Design review of a minibinder against a DUF1801 domain-containing protein

The starting design was a 64-residue, three-helix minibinder set against a DUF1801 domain-containing protein from Bacteroidota.

Target sequence: MAKKETNLTLGISEPEKVNEFMKNLKHPMKDSVEYIRSVILSTDKQIGEGIYWNAPTFYFTGKMKPFDPKEYKRYIVGFVFNKQDCIRMVFLQGASVTNRSEILEGDFKDGRKLAVFNSLEDVKAKEADLKKIIKELIKQME

Starting design: MEEEEFDVDDEEFIDEMRELAEYLEENYSPETAYEAIKEILKGVFPNISEEDINYLMMMLGPPP

Co-folded model of the target and the binder:
Amino acid sequence: MAKKETNLTLGISEPEKVNEFMKNLKHPMKDSVEYIRSVILSTDKQIGEGIYWNAPTFYFTGKMKPFDPKEYKRYIVGFVFNKQDCIRMVFLQGASVTNRSEILEGDFKDGRKLAVFNSLEDVKAKEADLKKIIKELIKQME
Amino acid sequence: MEEEEFDVDDEEFIDEMRELAEYLEENYSPETAYEAIKEILKGVFPNISEEDINYLMMMLGPPP
């Protein structure tokens, strides 16, 4: 039973690691990434951040309802940077979202969903929906 | 050879690889399972970028 605990699973925010990542980020849409980060963090005071899968990842730092310790229940959403002309984010539990879920894409069997942002203007157009999705996920964790 | 044209966004591919990833995660430590999945991906996609690897690892595995 030697699973390593991480600050994500413990609910401990690591903003210094995300700040360092952002300083070194070489993506054409870096300004949009900074904006999305601020939108996500402003959604709830109990949202933390860290670097997981080599990218900024956001998770709930508050009190959780009982859960299986082998499950990563705090995870909210994370960035992926494999497209140069858009920013995509992965919601591992995206299929559980019912409110404003139309900005979530993908028919993966395990419930993962993607959100795609094609420009800063697109981020701003989707900002309210992104916040509602995150709030719904947090309510499922509490 | 023909698998060289696999779209990393192909939902069927991702779903099938997710089943393999679950098997590996049940039988190995999380770190060992992650490394095994990465080696399989590099074998399937010899020219895979690090950014594609990061994306696929997020789509195939639970958070570390």
């Amino acid at each position: 039973m030697a699973k390593k605990e991480t600050n994500l699973t413990l609910g401990i925010s690591e903003p210094e690691k995300v700040n360092e990542f952002m300083k070194n980020l070489k993506h054409p849409m870096k300004d949009s990434v900074e904006y999305i980060r601020s939108v996500i963090l402003s959604t709830d005071k109990q949202i933390g951040e860290g670097i997981y899968w080599n990218a900024p990842t956001f998770y709930f730092t508050g009190k959780m309802k009982p859960f299986d310790p082998k499950e990563y229940k705090r995870y909210i959403v994370g960035f992926v940077f494999n497209k140069q002309d858009c920013i995509r984010m992965v919601f591992l539990q995206g299929a559980s979202v019912t409110n404003r879920s139309e900005i979530l894409e993908g028919d993966f069997k395990d419930g993962r969903k993607l959100a795609v942002f094609n420009s800063l203007e697109d981020v701003k157009a989707k900002e309210a929906d992104l916040k509602k999705i995150i709030k719904e996920l947090i309510k499922q964790m509490e | 050879m023909e698998e060289e044209e696999f779209d990393v966004d192909d939902e069927e591919f991702i779903d099938e690889m997710r089943e393999l990833a679950e098997y590996l995660e049940e039988n190995y430590s999380p770190e060992t399972a992650y490394e095994a999945i990465k080696e399989i991906l590099k074998g399937v996609f010899p020219n895979i970028s690090e950014e594609d690897i990061n994306y696929l690892m997020m789509m195939l595995g639970p958070p570390p």

The binder's helix 3 lay across the target's strands, with its Y55, M58 and M59 covering a largely hydrophobic patch that included target V80 and V90. Helix 1 ran along the target loop from D107 to R112, where binder I14 rested on F108. The binder's proline-rich tail reached target W53, Y72 and Y75. All structures and changes in binding described here were computed, not measured.

The mutant D9Y/M58S was predicted to bind far more weakly. Binder D9, in the loop before helix 1, had formed salt bridges with target K83 and R88, while M58 had nestled among target W53, Y75, G78, V80 and V90. The mutant could not be placed reliably. Tyrosine lacks the charge and serine the hydrophobic bulk, so either loss could have been responsible.

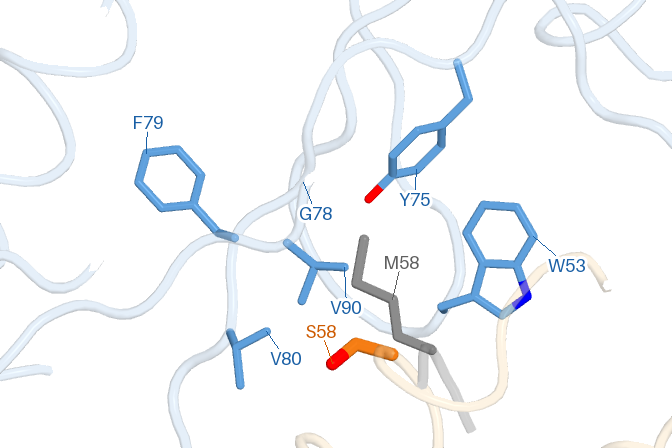
M58S near target W53, Y75, V80 and V90, with the old side chain gray, the new one orange and target residues blue. In every panel, a dashed line is a polar contact in that particular model; a bond that most other predictions lack is treated as absent in the text.

Y34F with D52A was expected to hurt. In helix 2, binder Y34 had only grazed target W53, and phenylalanine made no lasting contact. In helix 3, binder D52 had hydrogen-bonded to target N82, which alanine merely brushed. That missing bond seemed the likelier cost.

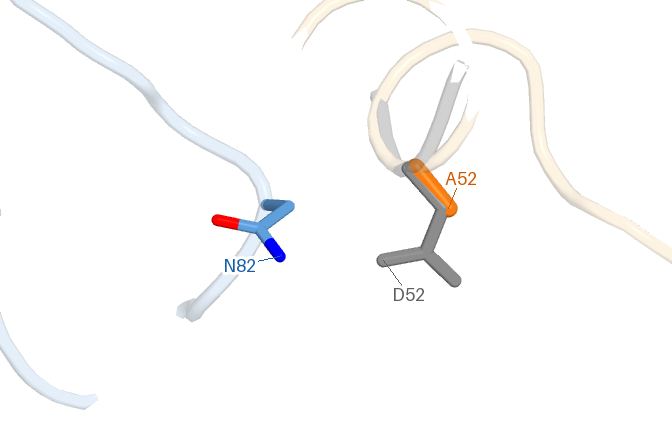
D52A beside target N82.

E51D and Y55A, both in helix 3, were together predicted to be damaging. Binder E51 had leaned on target F81 and N82, and Y55 on V80, N82 and R88. No dependable binding mode emerged. Removing the aromatic ring probably left part of the strand surface uncovered, though the shorter aspartate may have contributed.

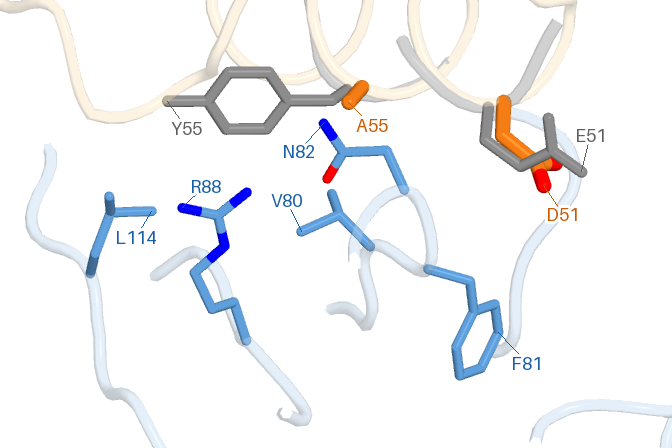
Y55A and E51D near target V80, F81, N82 and R88.

Weaker binding was predicted for D52Q with P64G. Binder D52 had supplied the hydrogen bond to target N82, and the terminal P64 had lightly touched target T6, W53 and Y72. The mutant's placement was uncertain. Glutamine can form hydrogen bonds, but being longer and neutral it may have fitted N82 poorly.

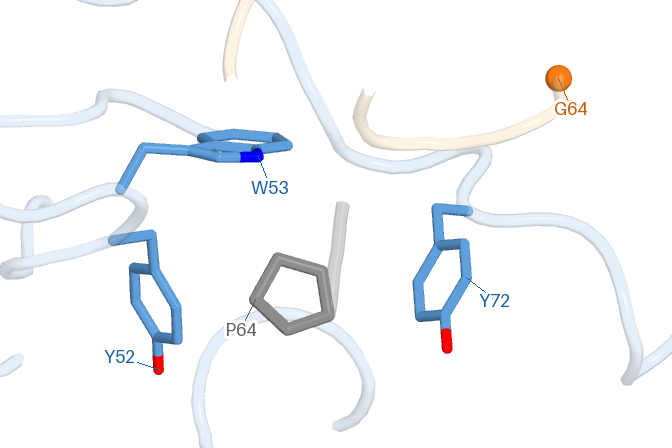
P64G near target Y52, W53 and Y72, with the mutant laid onto the earlier pose.

The combination R18K/P30D/E51P was predicted to be tolerated, with little change either way, and was not kept. In helix 1, lysine lost the salt bridge that binder R18 had made with target D110 but remained near the like-charged R112. Binder position 30, in helix 2, stayed clear of the target, and P51 kept contact with target N82 but not F81. Neither the salt bridge nor the glutamate appeared essential.

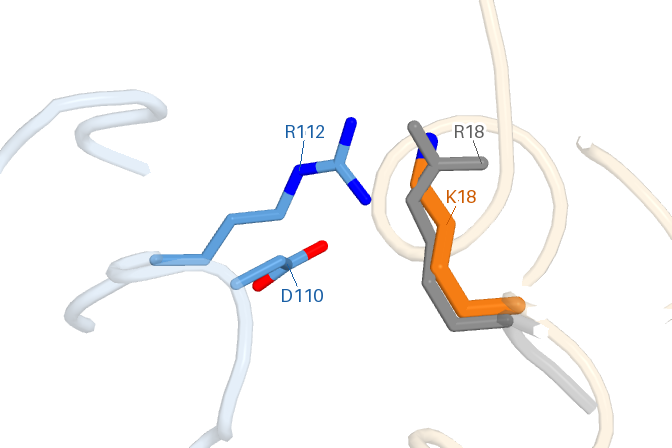
R18K beside target D110 and R112.

D9Q with D15V was expected to hurt. Glutamine removed the charge with which binder D9 had paired with target K83 and R88. Valine, in helix 1, could not offer the side-chain hydrogen bond that D15 had made to the backbone of target K109. With no reliable pose, the cost could not be assigned to either lost acid.

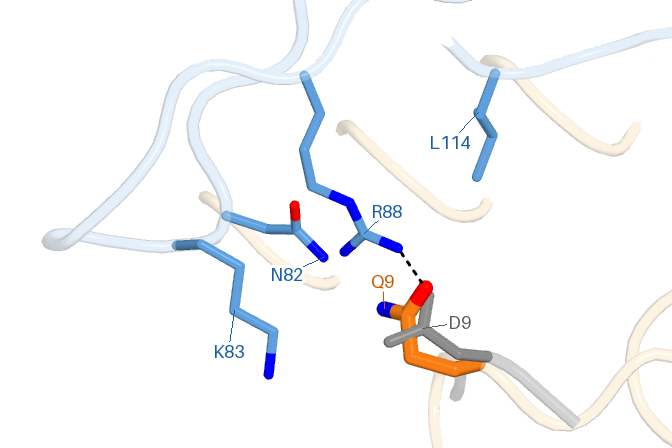
D9Q near target N82, K83 and R88.

Y34R with P64N was predicted to bind more tightly and became the working design. Binder R34 skimmed target W53 much as the tyrosine had, while N64 gained a backbone hydrogen bond to target K3. The bond from the binder's backbone to target R112 passed from M58 to L60, and binder P63 lost its packing against target W53 and Y72. A more flexible terminus may have let the tail resettle, but neither mutation was tested alone.

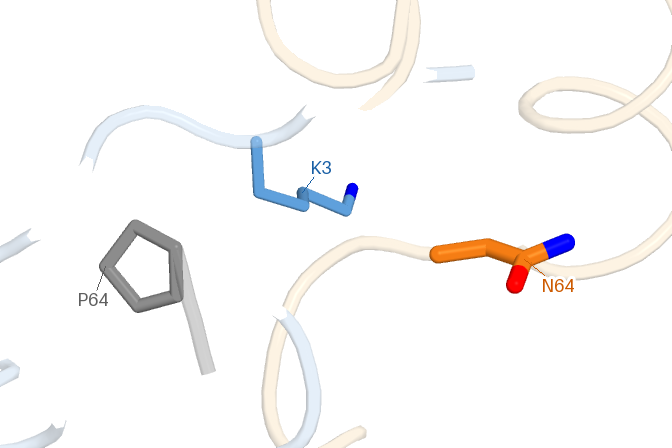
P64N beside target K3, with the old binder laid onto the new pose.

On this new background, D52F/N54Q/G61A was predicted to be severely damaging. Binder D52 had hydrogen-bonded to target N82, and binder N54, also in helix 3, to the target's own N54. Binder G61, just past that helix, had lain near target W53, L92 and R112. No trustworthy pose remained. Both polar pairings were plausibly disturbed, and alanine may have restricted the turn into the tail.

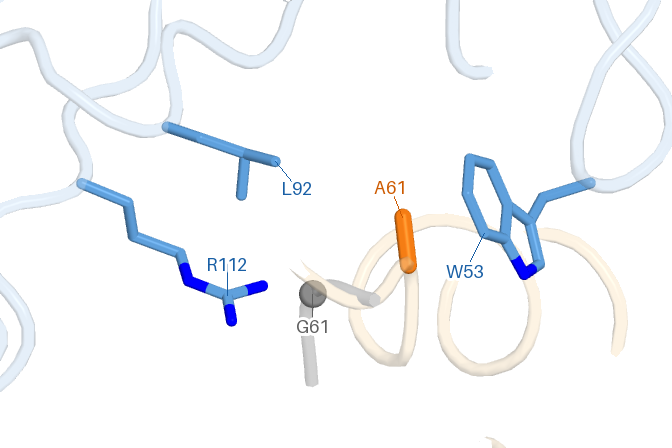
G61A near target W53, L92 and R112.

R34Q, Y55R and L60E together were expected to hurt badly. Binder R34 had made only slight contact with target W53, but Y55 had covered V80, N82 and R88, and L60, ending helix 3, had bonded through its backbone to R112. The complex could not be modelled with confidence. An arginine facing hydrophobic V80 and positive R88 was a plausible culprit.

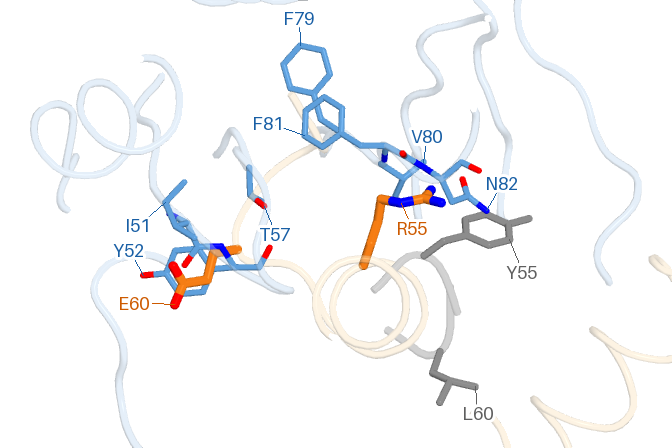
Y55R and L60E with target V80, F81 and N82, the mutant laid onto the earlier pose.

For D15T/E19G/L60Y, the prediction was much weaker binding. In helix 1, binder T15 lost the hydrogen bond to the backbone of target K109, and G19 lost a glancing contact with that residue. Binder Y60 no longer bonded to target R112. The pose shifted, and binder D9 parted from target K83. New contacts from the tail to target W53 did not compensate, suggesting that the hold of helix 1 mattered.

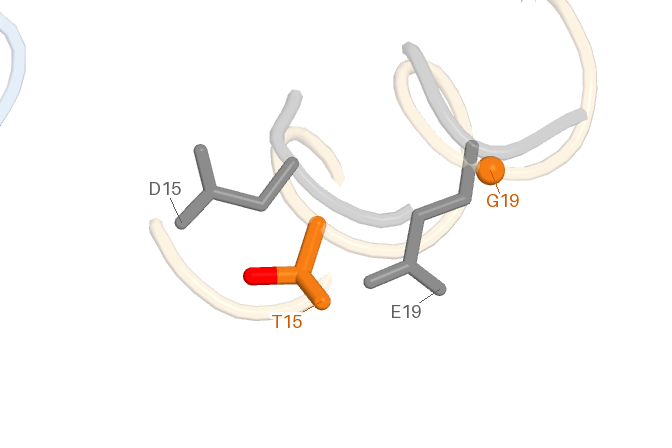
D15T and E19G, with the old binder laid onto the new pose and no target residue close enough to draw.

The mutant F45I/E51N/L60T was predicted to bind far more tightly and took over as the working design. Binder N51 kept the glutamate's packing on target F81 and N82 and added a hydrogen bond to the F81 backbone, a natural partner for an amide. Binder position 45, in a loop, stayed off the target. T60 gave up the backbone bond to target R112, but binder M58 regained it, and the backbones of G61 and P62 bonded to target W53. Binder R18 stopped packing against target R112. The added bonds could explain the gain, though no mutation could be credited alone.

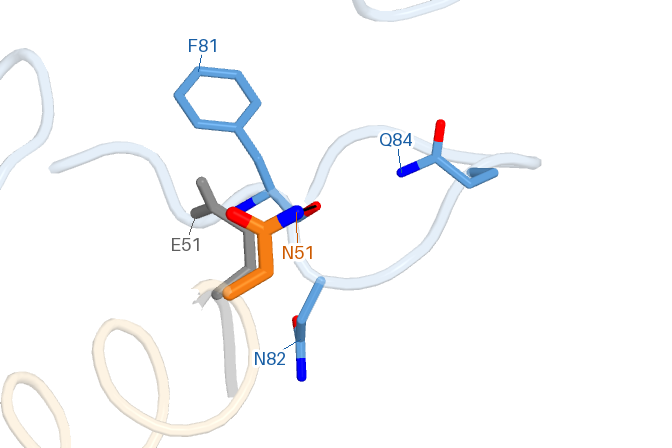
E51N near target F81, N82 and Q84.

E25L/P30L/M57R was expected to hurt considerably. Binder positions 25, in helix 1, and 30 made no steady contact with the target before or after. In helix 3, M57 had bonded through its backbone to target W53, and arginine lost that bond. Binder P63 also left target Y75, and N64 lost bonds it had by then formed to the backbone of target W53 and N54. The charged side chain may have unsettled this corner.

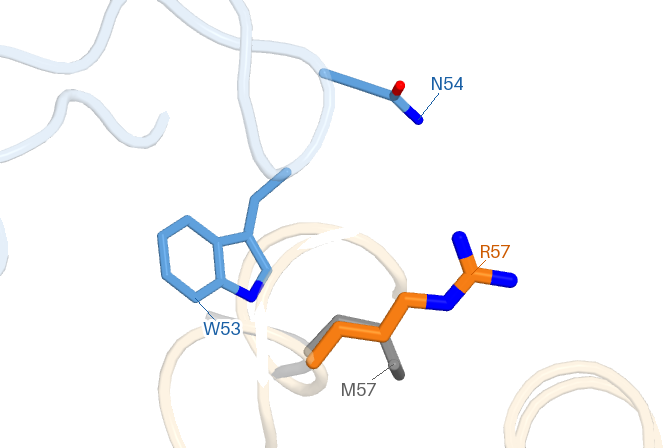
M57R near target W53 and N54.

E5D with P30L was predicted to be advantageous, and both entered the working design. Neither binder position 5, in the opening loop, nor position 30 touched the target steadily, so direct contacts did not explain the gain. Elsewhere, binder G61 added a backbone bond to target R112, while M58 lost contact with target V80 and N64 lost its bonds to target W53 and N54. In hindsight, P30L and the loss of those N64 bonds were unlikely causes of the preceding setback.

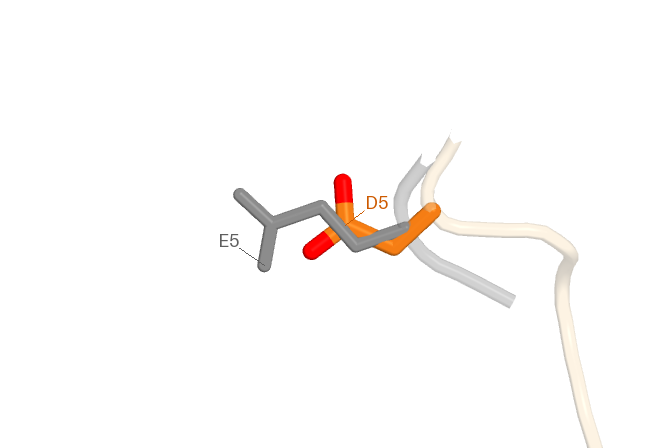
E5D, with no target residue close enough to draw.

D9E with N54T was predicted to bind more weakly. Binder E9 kept both salt bridges, to target K83 and R88, and added packing on K83. Binder T54 lost the hydrogen bond to target N54 and barely reached it. This pointed to the shorter, branched threonine as the more probable cause.

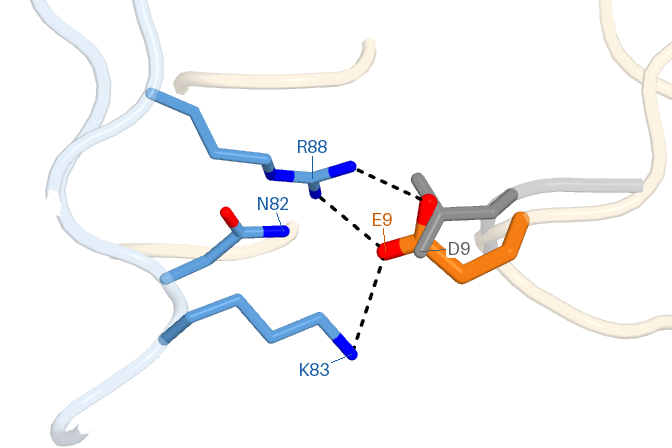
D9E near target N82, K83 and R88.

E11G with P62R was predicted to be highly damaging. In helix 1, binder E11 had hydrogen-bonded to the backbone of target D107 and rested on D107 and F108, and glycine kept only a faint touch on F108. In the tail, R62 lay against target K70, abandoning the proline's packing on Y72 and backbone bond to W53. Binder G61 lost its bond to W53 too. Two separate anchors thus appeared to loosen together.

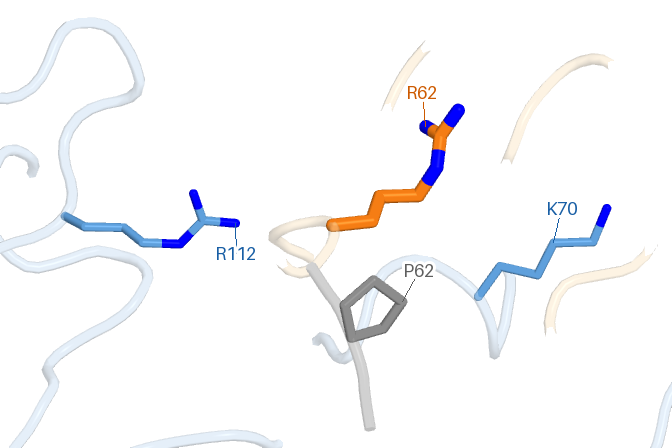
P62R near target K70 and R112, with the old binder laid onto the new pose.

Y55F with M57A was expected to hurt substantially. Binder F55 still covered target V80, N82 and R88, and A57 kept the backbone bond to target W53, so the contacts left this result unexplained. The tyrosine hydroxyl or the methionine's bulk may have mattered in a less visible way.

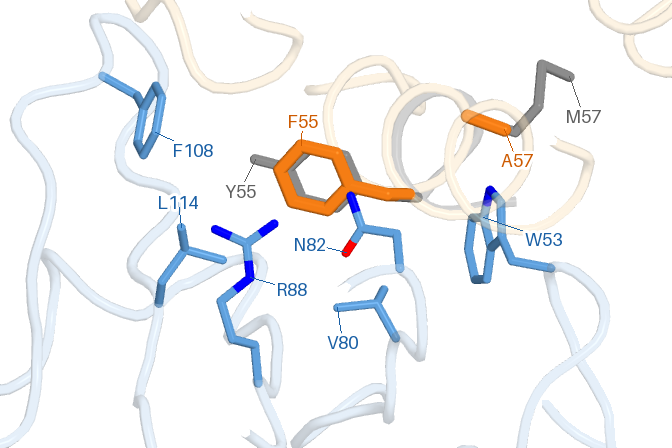
Y55F and M57A near target W53, V80, N82 and R88.

The best design carried E5D, P30L, Y34R, F45I, E51N, L60T and P64N. It was predicted to bind far more tightly than the start, with a confidently modelled interface.

Final design: MEEEDFDVDDEEFIDEMRELAEYLEENYSLETAREAIKEILKGVIPNISENDINYLMMMTGPPN

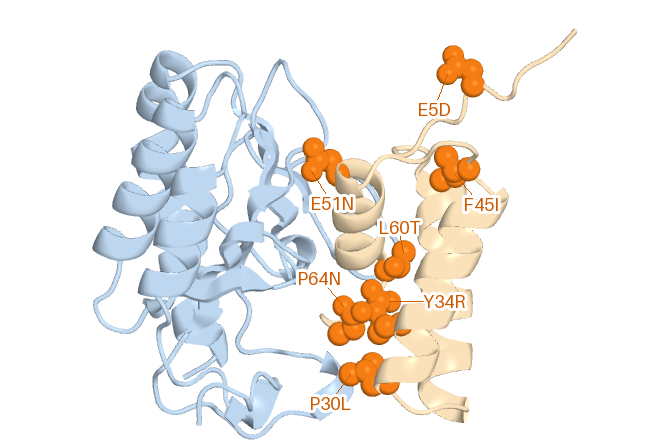
The final complex, with the target pale blue, the binder pale orange and side chains that differ from the start as orange spheres.

Because mutations always came in groups, preferences at single positions remained inferences. The predictions favored large side chains along binder helix 3: tyrosine at 55 over target V80 and R88, methionine at 58 against target W53 and V90, and methionine at 57. Binder I14 and M59, never mutated, supplied hydrophobic cover for target F108. Around this core they favored short polar residues, with binder N51 bonding to the backbone of target F81, D52 to target N82, and N54 to target N54.

They also favored an acid at binder position 9 facing target K83 and R88, and acids at 11 and 15 to accept hydrogen bonds from the backbone of target D107 and K109. In the tail, binder G61, P62 and P63 presented backbone groups to target W53 and R112 and proline rings to its aromatic residues. The changes to avoid, as far as the predictions went, were shrinking the core side chains, placing arginine at binder 55, 57 or 62, and removing the polar anchors on either side.